Substitutions in a minibinder designed against 8188_t:CDS:1

The target was 8188_t:CDS:1, from Mucoromycota.

Target sequence: MSTTQNRLNPGVPFSEFSNPKAELITENALNALDIYCPQPLCQSFILRQNLGSWVEKPKGKHEELQPYWRLTEMMDFENIGFLKTVELTGIKYLICADCDFGPLGYHETNAPENEYFIAADFVRYKKKNDNSSD

Starting binder sequence: QNEIIKIMPIPEAPIIIDGKKVIQPAYLVVEKDKNGKKTYYLIDDDGIVLQYLGELEIPYKLQ

The two are predicted to dock like this:
Amino acid sequence: MSTTQNRLNPGVPFSEFSNPKAELITENALNALDIYCPQPLCQSFILRQNLGSWVEKPKGKHEELQPYWRLTEMMDFENIGFLKTVELTGIKYLICADCDFGPLGYHETNAPENEYFIAADFVRYKKKNDNSSD
Amino acid sequence: QNEIIKIMPIPEAPIIIDGKKVIQPAYLVVEKDKNGKKTYYLIDDDGIVLQYLGELEIPYKLQ
């Protein structure tokens, strides 16, 4: 029942895009490609194209900005797991629900808006199959 | 009784050291109890726990 057909097309890791801002972002500032789990033997479908907004966030103090796909609706994900921690409030880490790989990003729960961030450099990308032919 | 079911390398793991977020390599450990509850944490090369990440909530899968 999984998307095993997608395992035959492993997708392109972020590092193989020579110009990610030109290649991964639509004119509407959304993800241009479908997004998949980075684990080679998993490759579960994470997010359809045209749903996540490109944002750049620091990973730590004095670190260069890192790219994320921002979402505000949990239901936009095809597959995601949430980790609840007891020590720090306001963040739940995100993982692939099929293979447990993570953290893929995080969910901010105490912000004025529910926000989910997927690390753009941590996932694989595939163009949606062209099923619209005659 | 908890069982370690997976250990996976994470090249850029975010952890908290002295109140400061630090990005460093780590390994993700997944444990599972007899009831199937999964717990996730990061360790270093010596097996020392760097960061507790949490317990899996009911995962979301579009179907």

All structures were modeled rather than measured, so every effect on binding is a prediction.

(1) Y40F was expected to help and became the running best. Binder Tyr40 had rested against target Leu83, Ile95 and Asp100, hydrogen bonding to the aspartate. Phenylalanine gave up that bond but kept the packing, suggesting that the ring mattered more than its hydroxyl at this partly hydrophobic site.

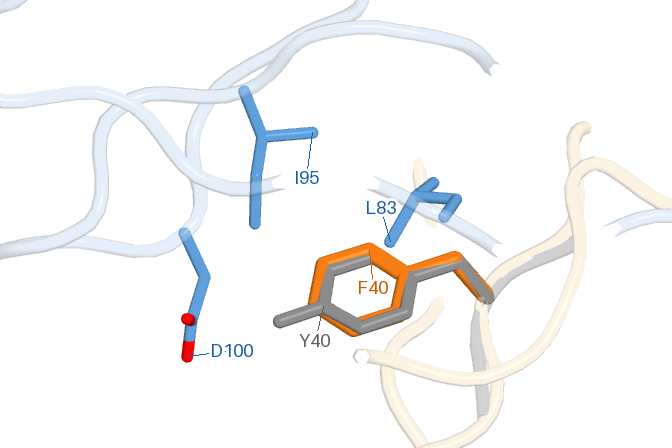
Y40F with target Leu83, Ile95 and Asp100; close-ups show the old side chain in gray, the new in orange and target residues in blue. These views use one predicted model apiece and draw its polar contacts as dashes; the text follows the consensus of the predictions, so the two can differ.

(2) With K6Y and Y60F, the variant was predicted to bind more weakly and was dropped. Binder Tyr6 traded lysine's Asp100 salt bridge and Cys99 backbone hydrogen bond for contacts with target Phe101, Gly102, Pro103 and Phe122. Binder Phe60 retained target Met74 and gained Phe82, but lost Met75, Phe77 and Ile80. The pose shifted, and neither substitution could be blamed alone.

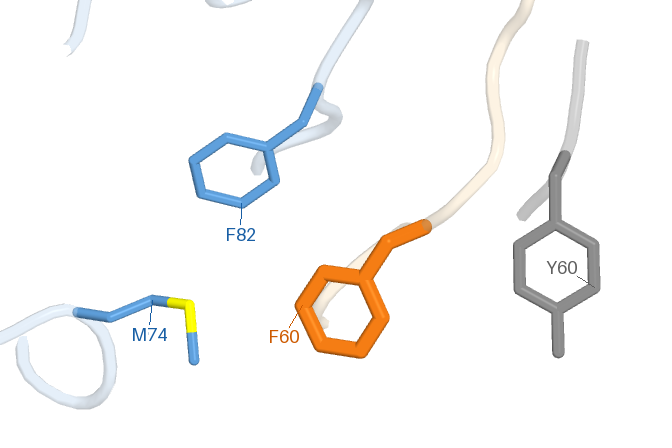
Y60F with target Met74 and Phe82, the old binder superimposed on the new pose.

(3) E12K was predicted to tighten binding and was carried forward. In this binder loop, glutamate had lacked a stable partner, and lysine only grazed target Phe122. Binder Ile23 also lost touch with target Lys59, so the contacts did not explain the gain.

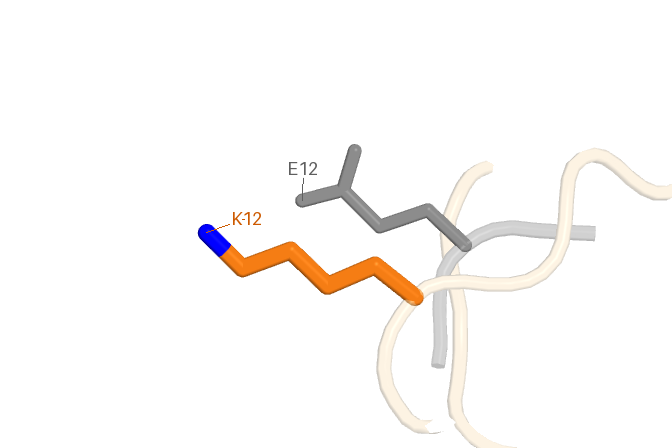
E12K, with no target residue near enough to be drawn.

(4) Together, Y52H and L53V were expected to hurt badly and were discarded. The complex could not be modeled reliably. In the binder's last strand, Tyr52 had lain against target Val86, and Leu53 against Leu83, Tyr93 and Pro103. Smaller side chains may have covered this surface poorly, though their effects were not separated.

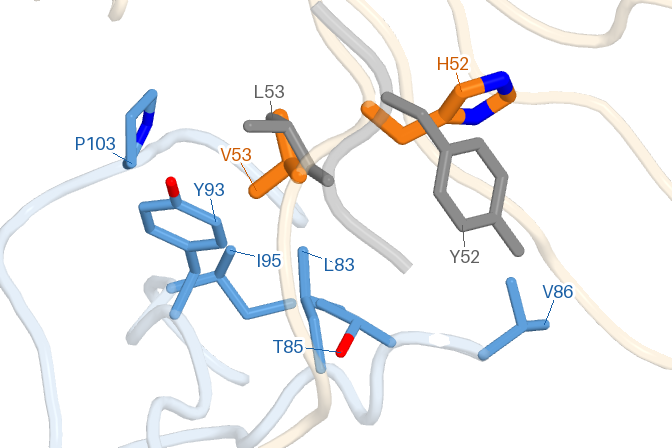
Y52H and L53V, overlaid on the earlier pose, with target Leu83, Thr85, Val86, Tyr93, Ile95 and Pro103.

(5) The variant carrying K12M and E57N was predicted to bind far more weakly and was not kept. Neither new residue held a steady contact. Binder Lys12 had only brushed the target, whereas Glu57 had paired with the backbone of target Phe82 and formed a salt bridge with Lys92. Position 57 was therefore the likelier, though unproven, cause.

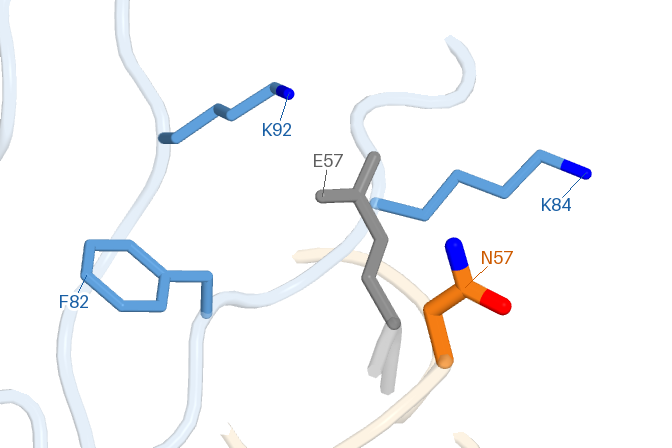
E57N with target Phe82, Lys84 and Lys92.

(6) Combining G54N and L62I was expected to hurt greatly, and the running best stood. No dependable binding arrangement emerged. Binder Gly54 had sat lightly beside target Leu83, Lys84 and Thr85, while Leu62 had touched target Glu78 and hydrogen bonded to its backbone. This variant alone could not distinguish the two effects.

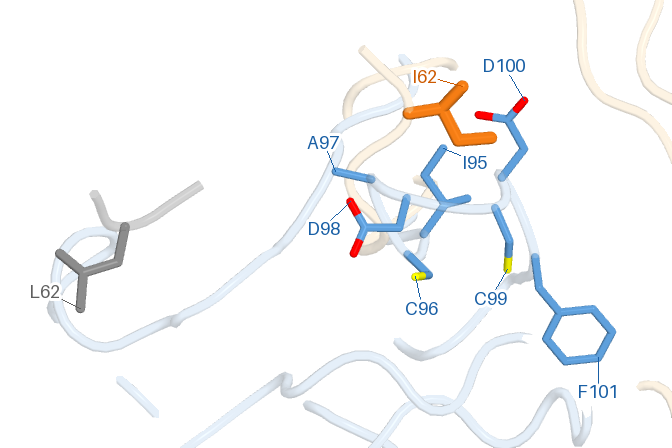
L62I, overlaid on the earlier pose, with target residues Ile95 through Phe101.

(7) F40V was predicted to weaken binding sharply and was rejected. The model gave no trustworthy placement for the binder. Valine was probably too small to span target Leu83, Ile95 and Asp100 as both aromatic residues had done.

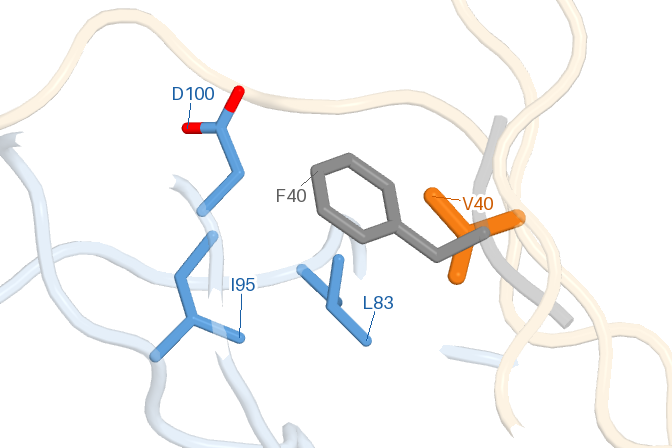
F40V with target Leu83, Ile95 and Asp100.

(8) L53I was expected to hurt and was set aside. Isoleucine still met target Tyr93 and Pro103 but lost Leu83, and binder Gln51 lost its hydrogen bond to Tyr93. Since the two isomers are equal in size, branching closer to the backbone may have spoiled the fit.

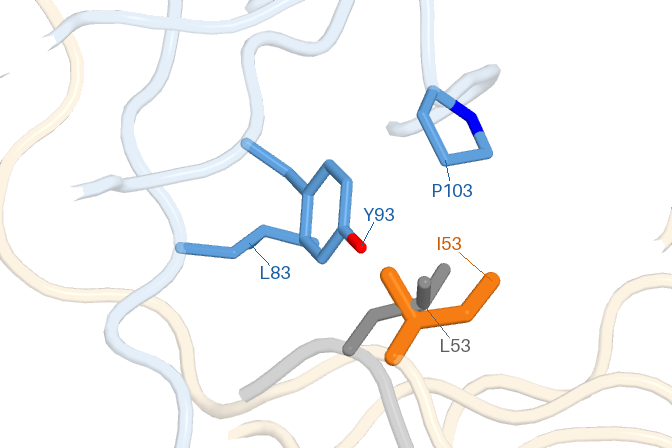
L53I with target Leu83, Tyr93 and Pro103.

(9) Much weaker binding was predicted for K6L, which was not retained. Lysine in the binder's first strand had hydrogen bonded to the backbone of target Cys99 and formed a salt bridge with Asp100. Leucine could do neither and scarcely reached them, pointing to a need for lysine's charged tip.

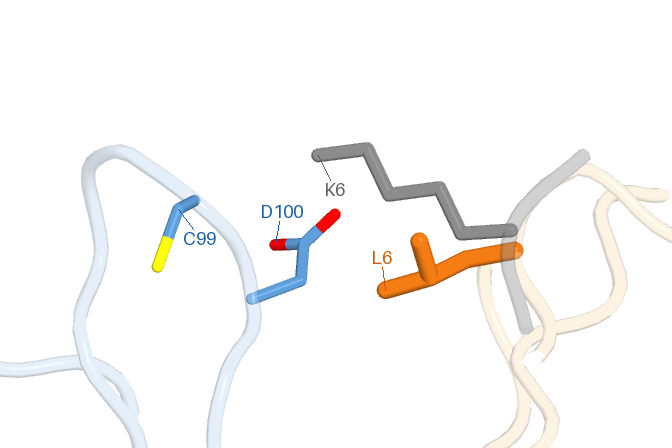
K6L with target Cys99 and Asp100.

(10) I58F was predicted to bind more tightly and became the running best. Binder Ile58 had made only glancing contact with target Phe82. Phenylalanine settled against both Met74 and Phe82, and its backbone hydrogen bonded with that of Phe82. The ring plausibly filled a hydrophobic patch while securing the strand pairing, although binder Leu53 lost contact with target Leu83.

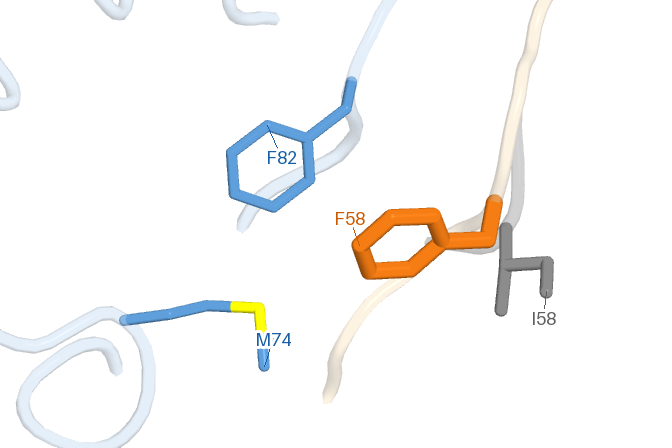
I58F with target Met74 and Phe82.

(11) G54D was expected to hurt severely and was discarded. As with asparagine in variant 6, the complex could not be placed with confidence. Binder position 54, beside target Leu83 to Thr85, may have lacked room for a side chain or required a backbone shape that favors glycine.

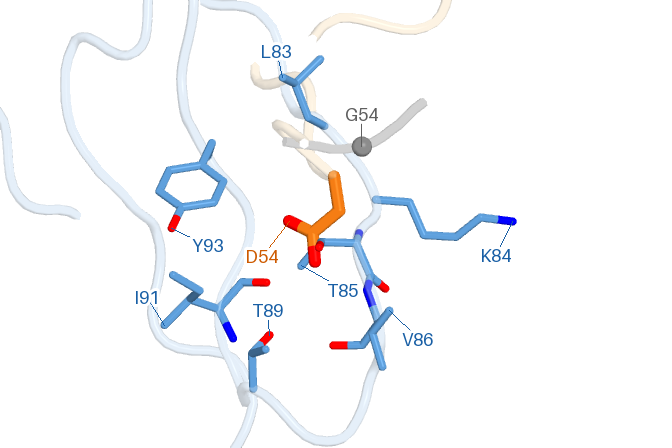
G54D, overlaid on the earlier pose, with target Leu83 through Val86, Thr89, Ile91 and Tyr93.

(12) E57Q left predicted binding about the same, and glutamate stayed. Glutamine preserved the backbone pairing with target Phe82 and replaced the Lys92 salt bridge with a hydrogen bond. Given the lost contacts of the shorter asparagine in variant 5, reach seemed more important than charge.

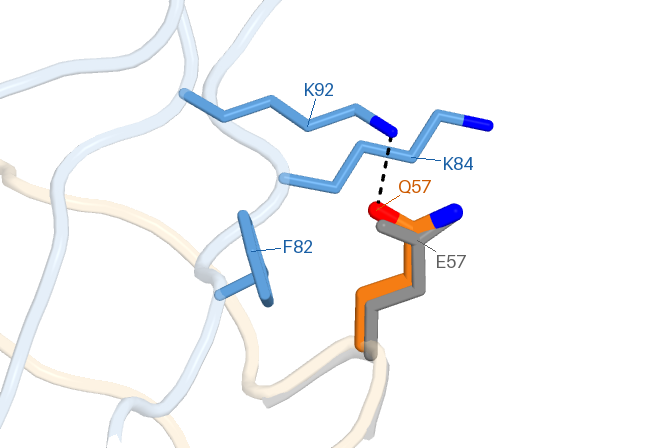
E57Q with target Phe82, Lys84 and Lys92.

(13) The K6R and E55A variant was predicted to bind much more weakly and was dropped. Its position on the target was uncertain. Binder Lys6 had engaged target Cys99 and Asp100, and Glu55 had paired with the backbone of Lys84. Arginine keeps the charge and alanine can form the same backbone bonds, so the earlier contacts offered no clear explanation.

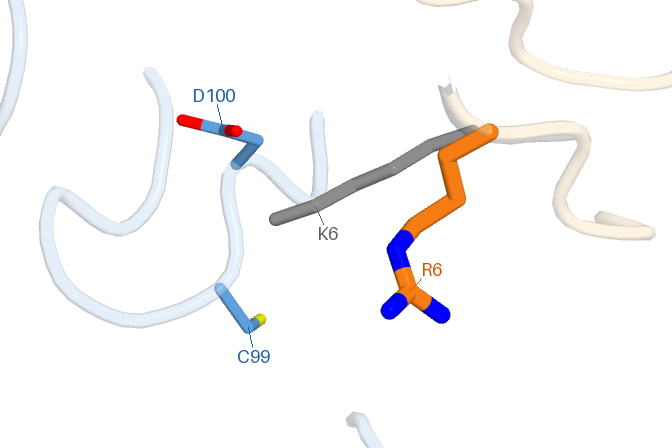
K6R, overlaid on the earlier pose, with target Cys99 and Asp100.

(14) P14L with L56F was expected to help, and both entered the running best. Binder Pro14 had touched target Phe122, while leucine also reached Pro103, Gly105 and Tyr106. Binder Phe56 kept leucine's contact with target Leu83 and added Ile95. Elsewhere, binder Lys12 gained a salt bridge with target Asp121, and Ile16 met target Tyr93. Broader hydrophobic coverage probably contributed, but the credit could not be divided.

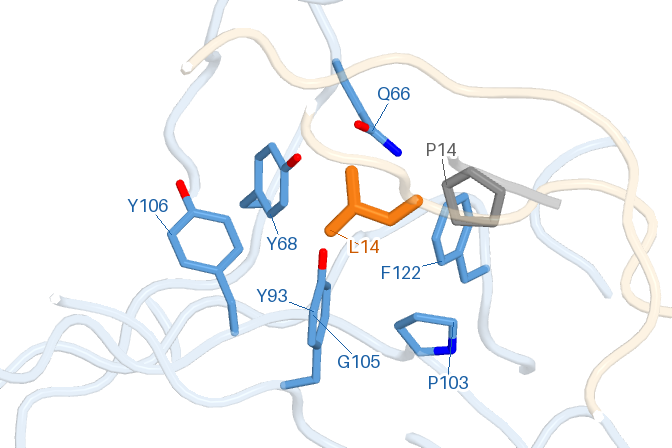
P14L with target Gln66, Tyr68, Tyr93, Pro103, Gly105, Tyr106 and Phe122.

(15) L62I alone was expected to make little difference and was not adopted. Isoleucine near the binder's end kept both the packing and the backbone hydrogen bonding with target Glu78. This implicated G54N in variant 6, although the running best had since changed.

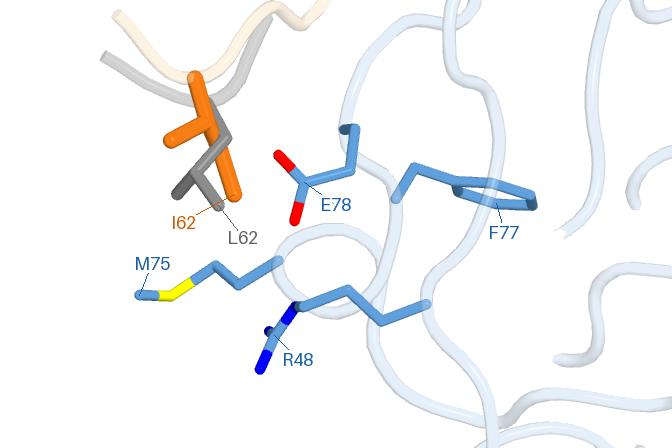
L62I with target Arg48, Met75, Phe77 and Glu78.

(16) Weaker binding was predicted for I10G with K21Y, and neither was kept. Binder Gly10 largely gave up isoleucine's contact with target Phe101. Binder Tyr21 maintained lysine's backbone pairing with target Gly60 but lost Tyr106. Either loss could have mattered, and contacts with target Tyr93 and Pro103 also thinned.

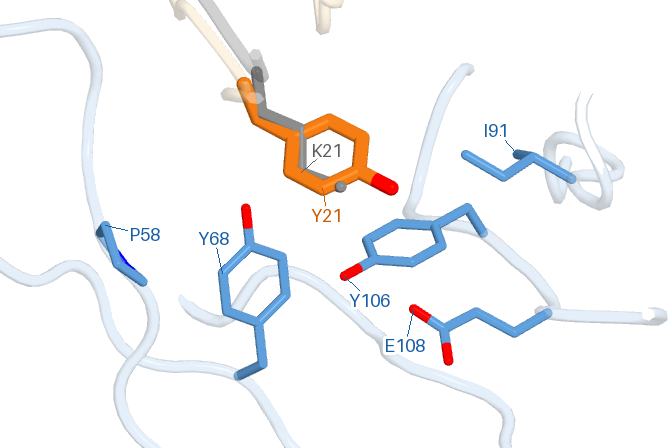
K21Y with target Pro58, Tyr68, Ile91, Tyr106 and Glu108.

The best design overall was variant 14, carrying E12K, P14L, Y40F, L56F and I58F. It was predicted to bind far more tightly than the starting binder, with a confidently modeled interface.

Final binder sequence: QNEIIKIMPIPKALIIIDGKKVIQPAYLVVEKDKNGKKTFYLIDDDGIVLQYLGEFEFPYKLQ

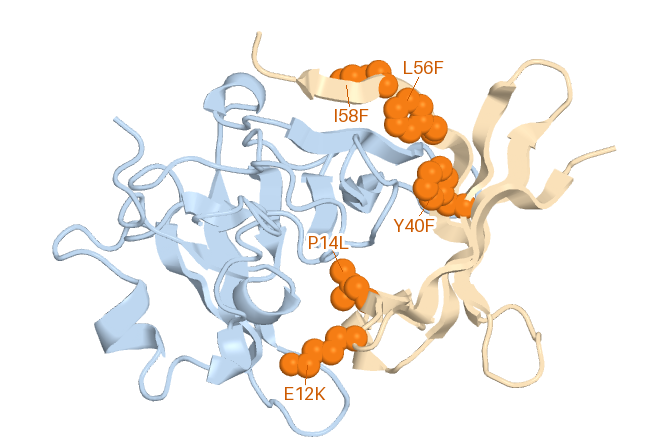
The final complex, with the target in pale blue, the binder in pale orange and side chains differing from the start as orange spheres.

The predictions favored a binder whose residues 55 to 62 ran along target Glu78 to Lys84, held by backbone hydrogen bonds and supported by large hydrophobic side chains. Phenylalanine suited binder position 40, against target Leu83 and Ile95, and position 58, against Met74 and Phe82. Leucine suited position 53, against target Tyr93 and Pro103. Binder Leu14 and Phe56 were favored as a pair, while Ile10 and Tyr60 covered target Phe101 and the Met74 region without being tested singly.

Among the binder's polar residues, the models preferred Lys6 beside target Asp100, Lys12 near Asp121, and a long glutamate or glutamine at position 57 for Lys92. Position 62 accepted leucine or isoleucine. The changes to avoid were a small side chain at position 40, branching near the backbone at 53, loss of lysine at 6, and replacement of Gly54 by aspartate or, probably, asparagine.